# Side-chain swaps in a nanobody against the GTPase Era

An arginine on a helix is the landmark of this site on the GTP-binding protein Era from Alphaproteobacteria. Nonpolar side chains flank it, and a short strand runs nearby. All structures and binding effects described here were computed, and none was measured.

Target sequence: MSRIASEFWVKAYLKTLLLRGISAFVTSRGDDQAGAILIKLVPLDGTSTLYQKGLDLDTGAPTWTVFAQGDESEVDAMIARQRSFDPDLWVLEVENPLNDAHLIDP

Starting nanobody: EVQLVESGGGLVQAGGSLRLSCAASGFTISSNIMDWYRQAPGKQRVVVASITSSGELAYSNSVKGRFTISRDNAKNTVYLQMNSLKPEDTAVYYCAAFVFDSDPNVKVYWGQGTQVTVSS

Folding the sequences together gives this model.
Amino acid sequence: MSRIASEFWVKAYLKTLLLRGISAFVTSRGDDQAGAILIKLVPLDGTSTLYQKGLDLDTGAPTWTVFAQGDESEVDAMIARQRSFDPDLWVLEVENPLNDAHLIDP
Amino acid sequence: EVQLVESGGGLVQAGGSLRLSCAASGFTISSNIMDWYRQAPGKQRVVVASITSSGELAYSNSVKGRFTISRDNAKNTVYLQMNSLKPEDTAVYYCAAFVFDSDPNVKVYWGQGTQVTVSS
């Protein structure tokens, strides 16, 4: 397999957050092997930022990009839309008042 | 002020067709994500069709092959052509816009909805 299975990556990422004392969890389970991953950052101030895997425009390497941000309800609407078109999608929620998801390499 | 105004709903017999329109003001539809949602009685509002700023189209499985989303950028209007209508398509249909007023900041706007009723 030329890439890490999605379930393995999710578990590793959640462990890194646990070690930092950051509350995080799977809100929607996707396909274990190849499911795309959305990460919802909730700083608990009524806003949210949604990350997805993209490409670094300079290097072409996989990287996390901000897909959407704004009021949490509006980010939630975007998530629901994405899930409607992709049933294999993973959604993770990271609750950190410091507004940092501590993203690791995708 | 962003506004979305749906029109074109009504009563139609099964097998018939309707064309919904969504007239947008306060933003440019070609630069944003435009969706059609529907809400059947007692059900959650769900997306049925989408057109992105790049023109990519997506459809729910329940309407694929029967519904077509399109847009007219000059009129700032999005359409939903609904063919081969079934009683199960009975719902209030909503136009929605995911508007990126400074990337990546998004606001979601909804129209007031238009009723579609398909009789058997």

Numbering is sequential along each chain and follows no antibody scheme.

In the starting model, target Arg81 formed a salt bridge with binder Asp35, hydrogen-bonded to Ser50 and lay against Ile33. Binder Val47, Ser50 and Ala58 gathered around target Phe85. In the binder's CDR3, Phe98 covered target Ala77, Met78 and Arg81, while Pro104 and Val106 made backbone hydrogen bonds with target Gln69 on the strand. Binder Lys107 and Val108 rested against target Glu74.

## Phe98→Trp and Val106→Ser

Predicted affinity decreased with this pair, leaving the start as the incumbent, or best design so far. The variant could not be placed reliably, so its contacts are unknown. A larger ring might have crowded the target helix, or serine might have supported the pairing with target Gln69 less well than strand-favoring valine.

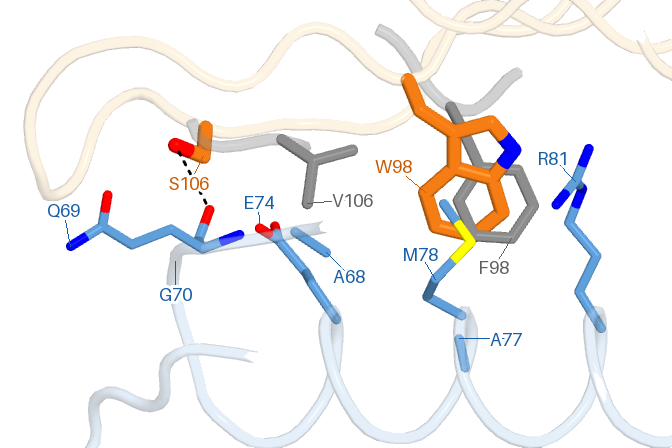
Phe98→Trp and Val106→Ser near target Gln69, Met78 and Arg81, with old side chains gray, new ones orange and target residues blue. Only one of the repeated predictions is pictured each time, with dashes for its possible hydrogen bonds; the text follows the consensus of the predictions, so the two can differ.

## Ser50→Asp and Val108→Ile

These swaps were predicted to be deleterious, and no clear binding mode emerged. Binder Ser50 had touched both Arg81 and Phe85 of the target. Aspartate can pair with arginine, but here it would put a second negative charge near binder Asp35 and against an aromatic ring. Extra bulk beside target Glu74 from Ile108 may also have mattered.

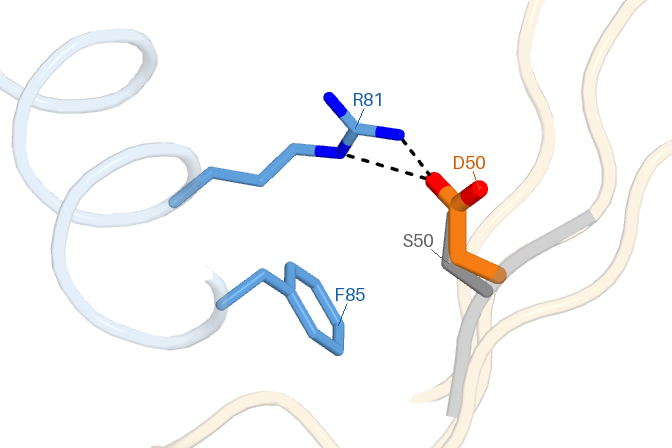
Ser50→Asp beside target Arg81 and Phe85.

## Ala58→Ile

The modelled interface improved with this single swap, which was carried forward. Both side chains met target Phe85, and isoleucine plausibly covered more of the ring. Elsewhere, binder Phe100 gained a contact with target Ala68.

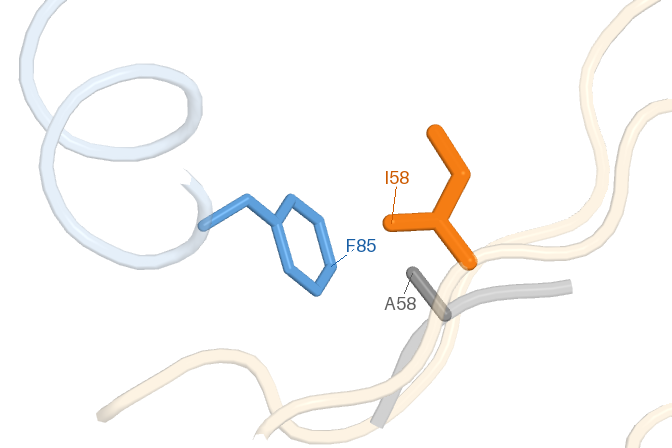
Ala58→Ile next to target Phe85.

## Val106→Asp and Lys107→His

By the model, this variant was far less likely to bind than the Ile58 incumbent. Binder Val106 had rested on target Ala68 while pairing with Gln69, and Lys107 had grazed target Asp71 and Glu74. No dependable complex was obtained, but adding an acid and removing a lysine near two target acids probably created repulsion.

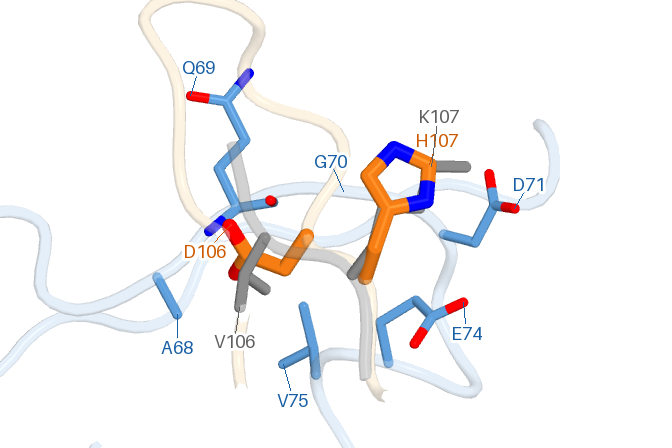
Val106→Asp and Lys107→His overlaid on the earlier pose, near target Ala68, Gln69, Asp71 and Glu74.

## Ile33→Val, Asp35→Gly and Ser50→Phe

Predicted affinity decreased sharply with this trio. All three original residues had contacted target Arg81. Glycine cannot form the salt bridge, and phenylalanine replaces a hydrogen-bonding hydroxyl with a bulky ring. Either loss could explain why the model found no convincing placement.

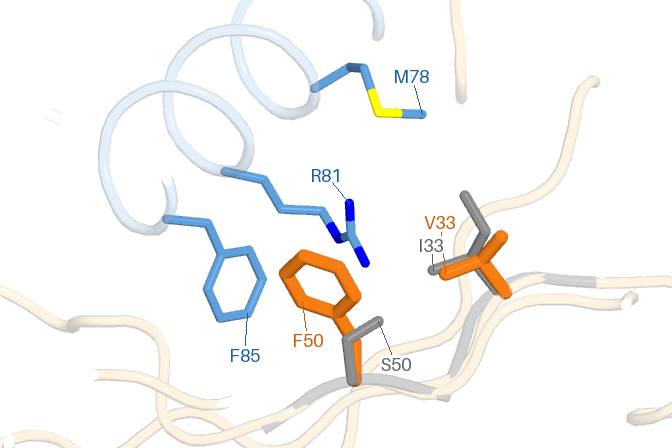
Ser50→Phe and Ile33→Val laid onto the earlier pose, with target Met78, Arg81 and Phe85.

## Ile33→Val, Ser50→Arg and Phe100→Asn

This combination was predicted to be strongly deleterious, and its binding geometry stayed uncertain. Binder Arg50 would bring a long, positive side chain up to target Arg81, while Asn100 would give up the ring that had touched target Ala68. Trimming Ile33 may have loosened the packing further.

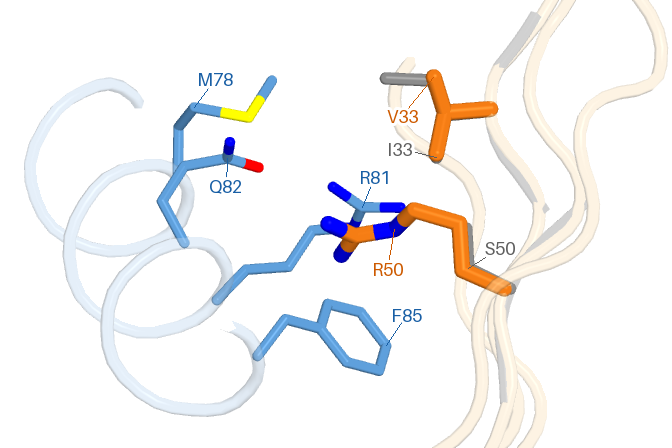
Ser50→Arg and Ile33→Val superimposed on the earlier pose, among target Met78, Arg81, Gln82 and Phe85.

## Phe98→Asp, Asn105→Gln and Val108→Gln

The model judged this variant much less likely to bind and could not settle its position. Binder Phe98 had covered a largely nonpolar patch made by target Ala77, Met78 and Arg81, where a short carboxylate seems a poor substitute. Binder Val108 had leaned on target Glu74 and Asn105 had only brushed Gln69, but neither swap can be cleared of blame.

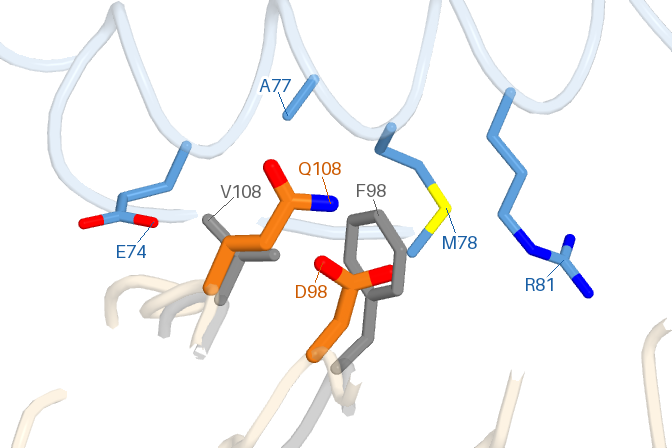
Phe98→Asp and Val108→Gln on the earlier pose, facing target Glu74, Ala77, Met78 and Arg81.

## Tyr59→Leu and Lys107→Asn

A large decrease in predicted affinity followed these swaps, with no trustworthy structure to inspect. Binder Tyr59 had made only glancing contact with target Phe85, as had Lys107 with target Asp71 and Glu74. Such light contacts do not explain so large a loss.

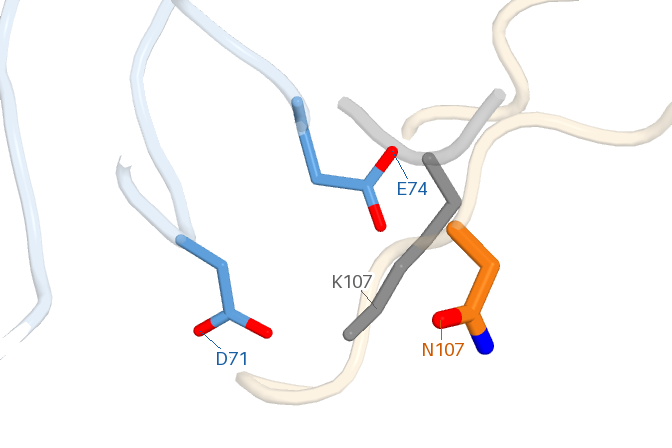
Lys107→Asn overlaid on the earlier pose, beside target Asp71 and Glu74.

## Asp35→Gly and Ser50→Asn

The modelled interface deteriorated severely with this pair, to the point that no reliable arrangement remained. Both polar partners of target Arg81 had changed. Asparagine can still hydrogen-bond, but it is bulkier than serine and would not replace the charge lost with binder Asp35.

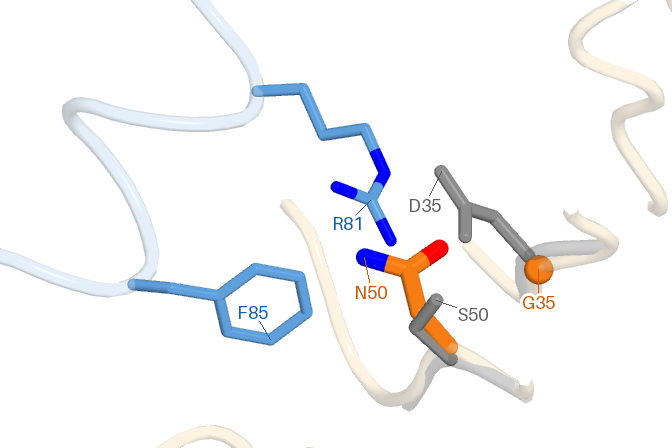
Asp35→Gly and Ser50→Asn placed on the earlier pose, with target Arg81 and Phe85.

## Ile58→Ala, Phe98→Trp and Pro104→Leu

Predicted affinity increased greatly, and this variant became the incumbent. Binder Trp98 occupied the same patch of target Ala77, Met78 and Arg81, and Ala58 still met Phe85. Binder Leu104 kept proline's contact with target Val66 and its backbone bond to Gln69, though it no longer packed against Gln69. Binder Asp103 gained a backbone hydrogen bond to that glutamine, and Val106 and Lys107 settled against target Glu74.

The broader indole may have covered the helix better, and removing proline may have let the loop fit the strand more closely, but no swap was isolated. Tryptophan was evidently tolerated here, which suggests that its earlier poor showing came from Ser106 or from the different loop context.

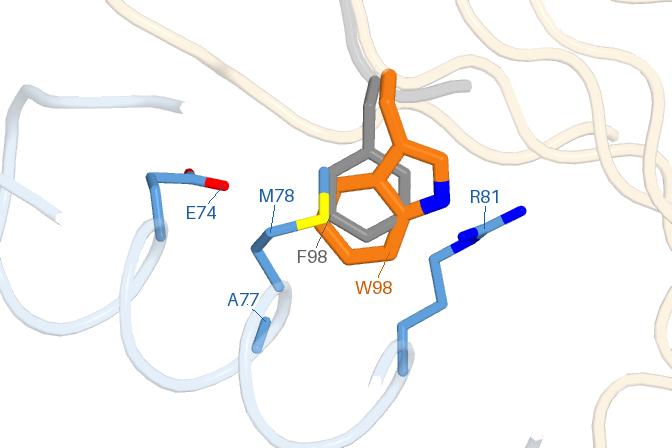
Phe98→Trp with target Glu74, Ala77, Met78 and Arg81.

## Ala58→Leu and Val106→His

Against the new incumbent, these swaps were predicted to be highly deleterious, and the complex was left ill-defined. Binder Val106 had fitted against target Ala68 and Glu74, where a larger, polar ring may not sit comfortably. Since isoleucine had suited position 58, histidine is the likelier cause, although leucine was never tested alone.

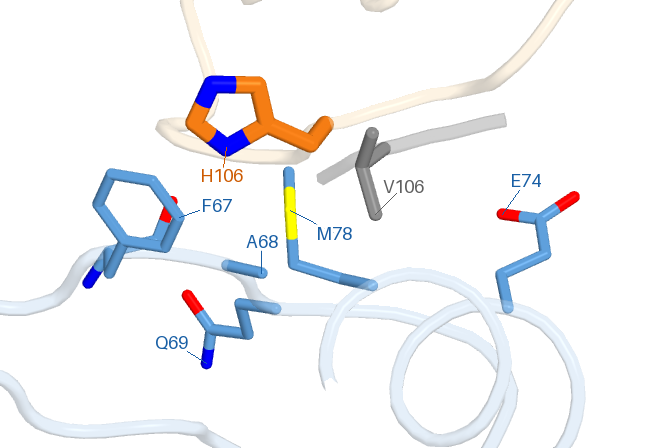
Val106→His near target Ala68, Gln69 and Glu74.

## Ala58→Asp, Leu104→Pro and Lys107→Tyr

With these three swaps, the modelled interface deteriorated markedly. Binder Pro104 still touched target Val66 but lacked the backbone bond to Gln69, and Asp103 lost its bond there too. Binder Tyr107 scarcely reached target Glu74, with which lysine had formed a salt bridge, and Val106 also lost contact with that glutamate. Binder Asp58 stayed against target Phe85, probably an awkward place for a charge. Proline had allowed the backbone bond in the starting design, so the loosening may reflect the combination.

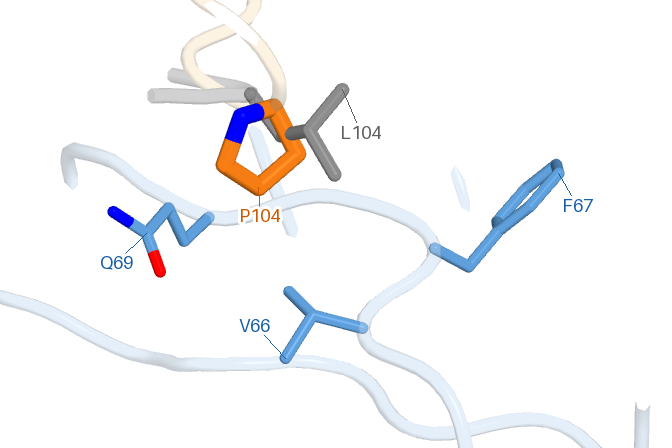
Leu104→Pro alongside target Val66, Phe67 and Gln69.

## Asp103→Asn

This swap was predicted to be about neutral, and the incumbent stayed. Both residues made the backbone hydrogen bond to target Gln69, suggesting that this contact did not need a negative charge.

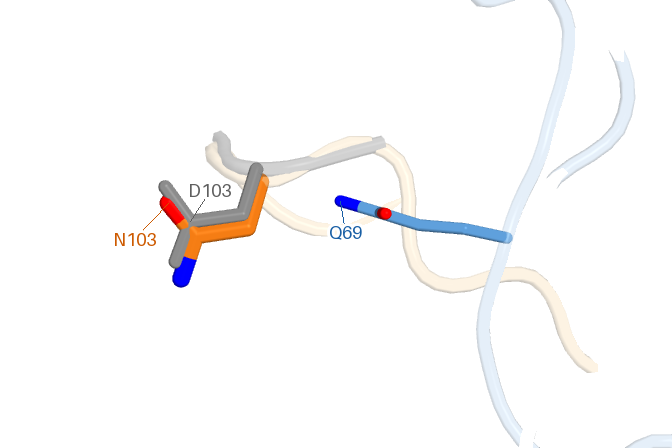
Asp103→Asn beside target Gln69.

## Asp35→Met

On its own, this swap made the nanobody far less likely to bind, by the model. Methionine has no charge with which to replace the salt bridge to target Arg81, and no credible docking remained. Because nothing else changed, this was the clearest evidence for the value of binder Asp35, and it fits both variants that carried glycine there.

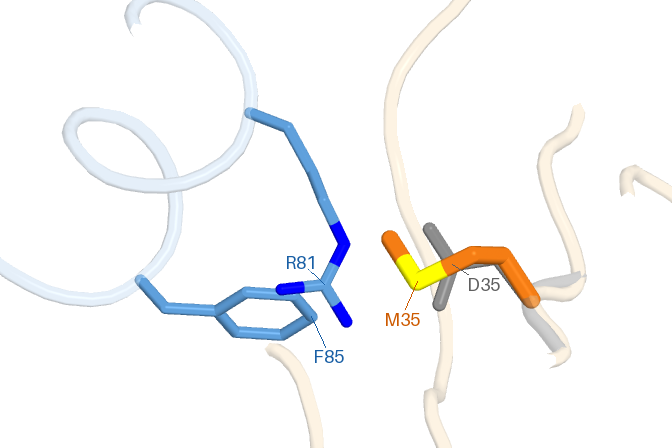
Asp35→Met laid onto the earlier pose, near target Arg81 and Phe85.

## Asp35→Met and Asn105→Ile

Predicted affinity again decreased steeply, and the binder's position was unresolved. Binder Asn105 had only skimmed target Gln69 and Gly70. Losing Asp35 had already been enough for such a result, so isoleucine offered no rescue and its own effect is unknown.

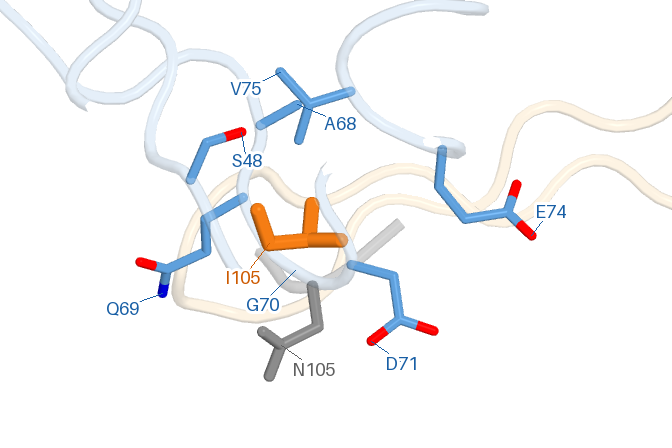
Asn105→Ile superimposed on the earlier pose, near target Gln69, Gly70 and Asp71.

## Ala58→Gln and Asp103→Asn

This pair was predicted to be beneficial, and both swaps were kept. Binder Gln58 lay against target Phe85 as alanine had, and Asn103 preserved the backbone bond to target Gln69. As Asn103 alone had been neutral, the gain probably came from glutamine, whose longer, uncharged side chain may offer the ring more surface.

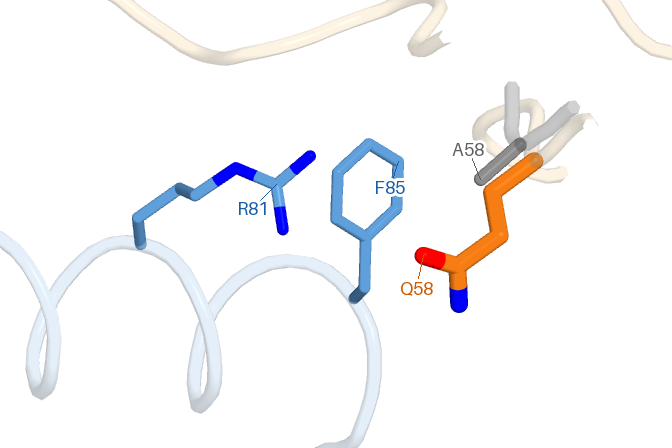
Ala58→Gln with target Arg81 and Phe85.

## What the predictions favor against Era

The best design overall was that last variant, carrying Ala58→Gln, Phe98→Trp, Asp103→Asn and Pro104→Leu relative to the start. Its predicted affinity was far higher than the start's, and its interface was modelled with confidence.

Final nanobody: EVQLVESGGGLVQAGGSLRLSCAASGFTISSNIMDWYRQAPGKQRVVVASITSSGELQYSNSVKGRFTISRDNAKNTVYLQMNSLKPEDTAVYYCAAWVFDSNLNVKVYWGQGTQVTVSS

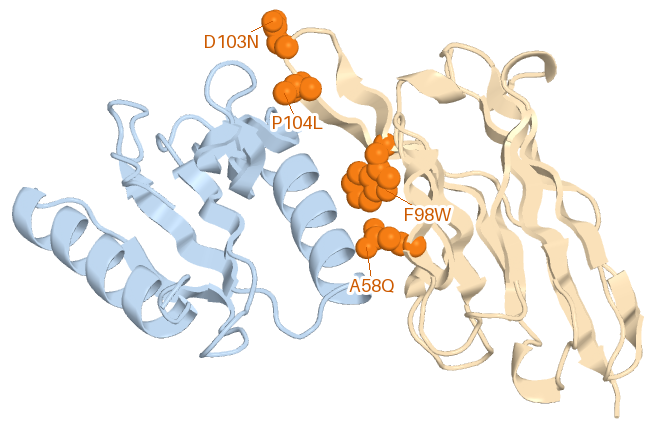
The whole final complex, with the target pale blue, the binder pale orange and side chains that differ from the start as orange spheres.

Along the target helix, the predictions favor an acid at binder position 35 to pair with Arg81, supported by a small hydrogen-bonding serine at 50. They favor a large aromatic at 98 over target Ala77, Met78 and Arg81. Target Phe85 is best met by binder Val47 and an uncharged side chain at 58, where isoleucine and glutamine each appeared to improve on alanine.

Along the target strand, they favor a CDR3 that makes backbone hydrogen bonds to Gln69 from positions 103, 104 and 106, with either aspartate or asparagine at 103. In the best model, binder Leu104 covered target Val66, Phe100 and Val106 covered Ala68, and Lys107 and the backbone of Val108 held Glu74.

The clearest thing to avoid is removing binder Asp35. Replacing Ser50 or Lys107, putting polar residues at 106, and placing acids at 58 or 98 also accompanied lower predicted affinity, but always alongside other swaps, so those cautions are less certain.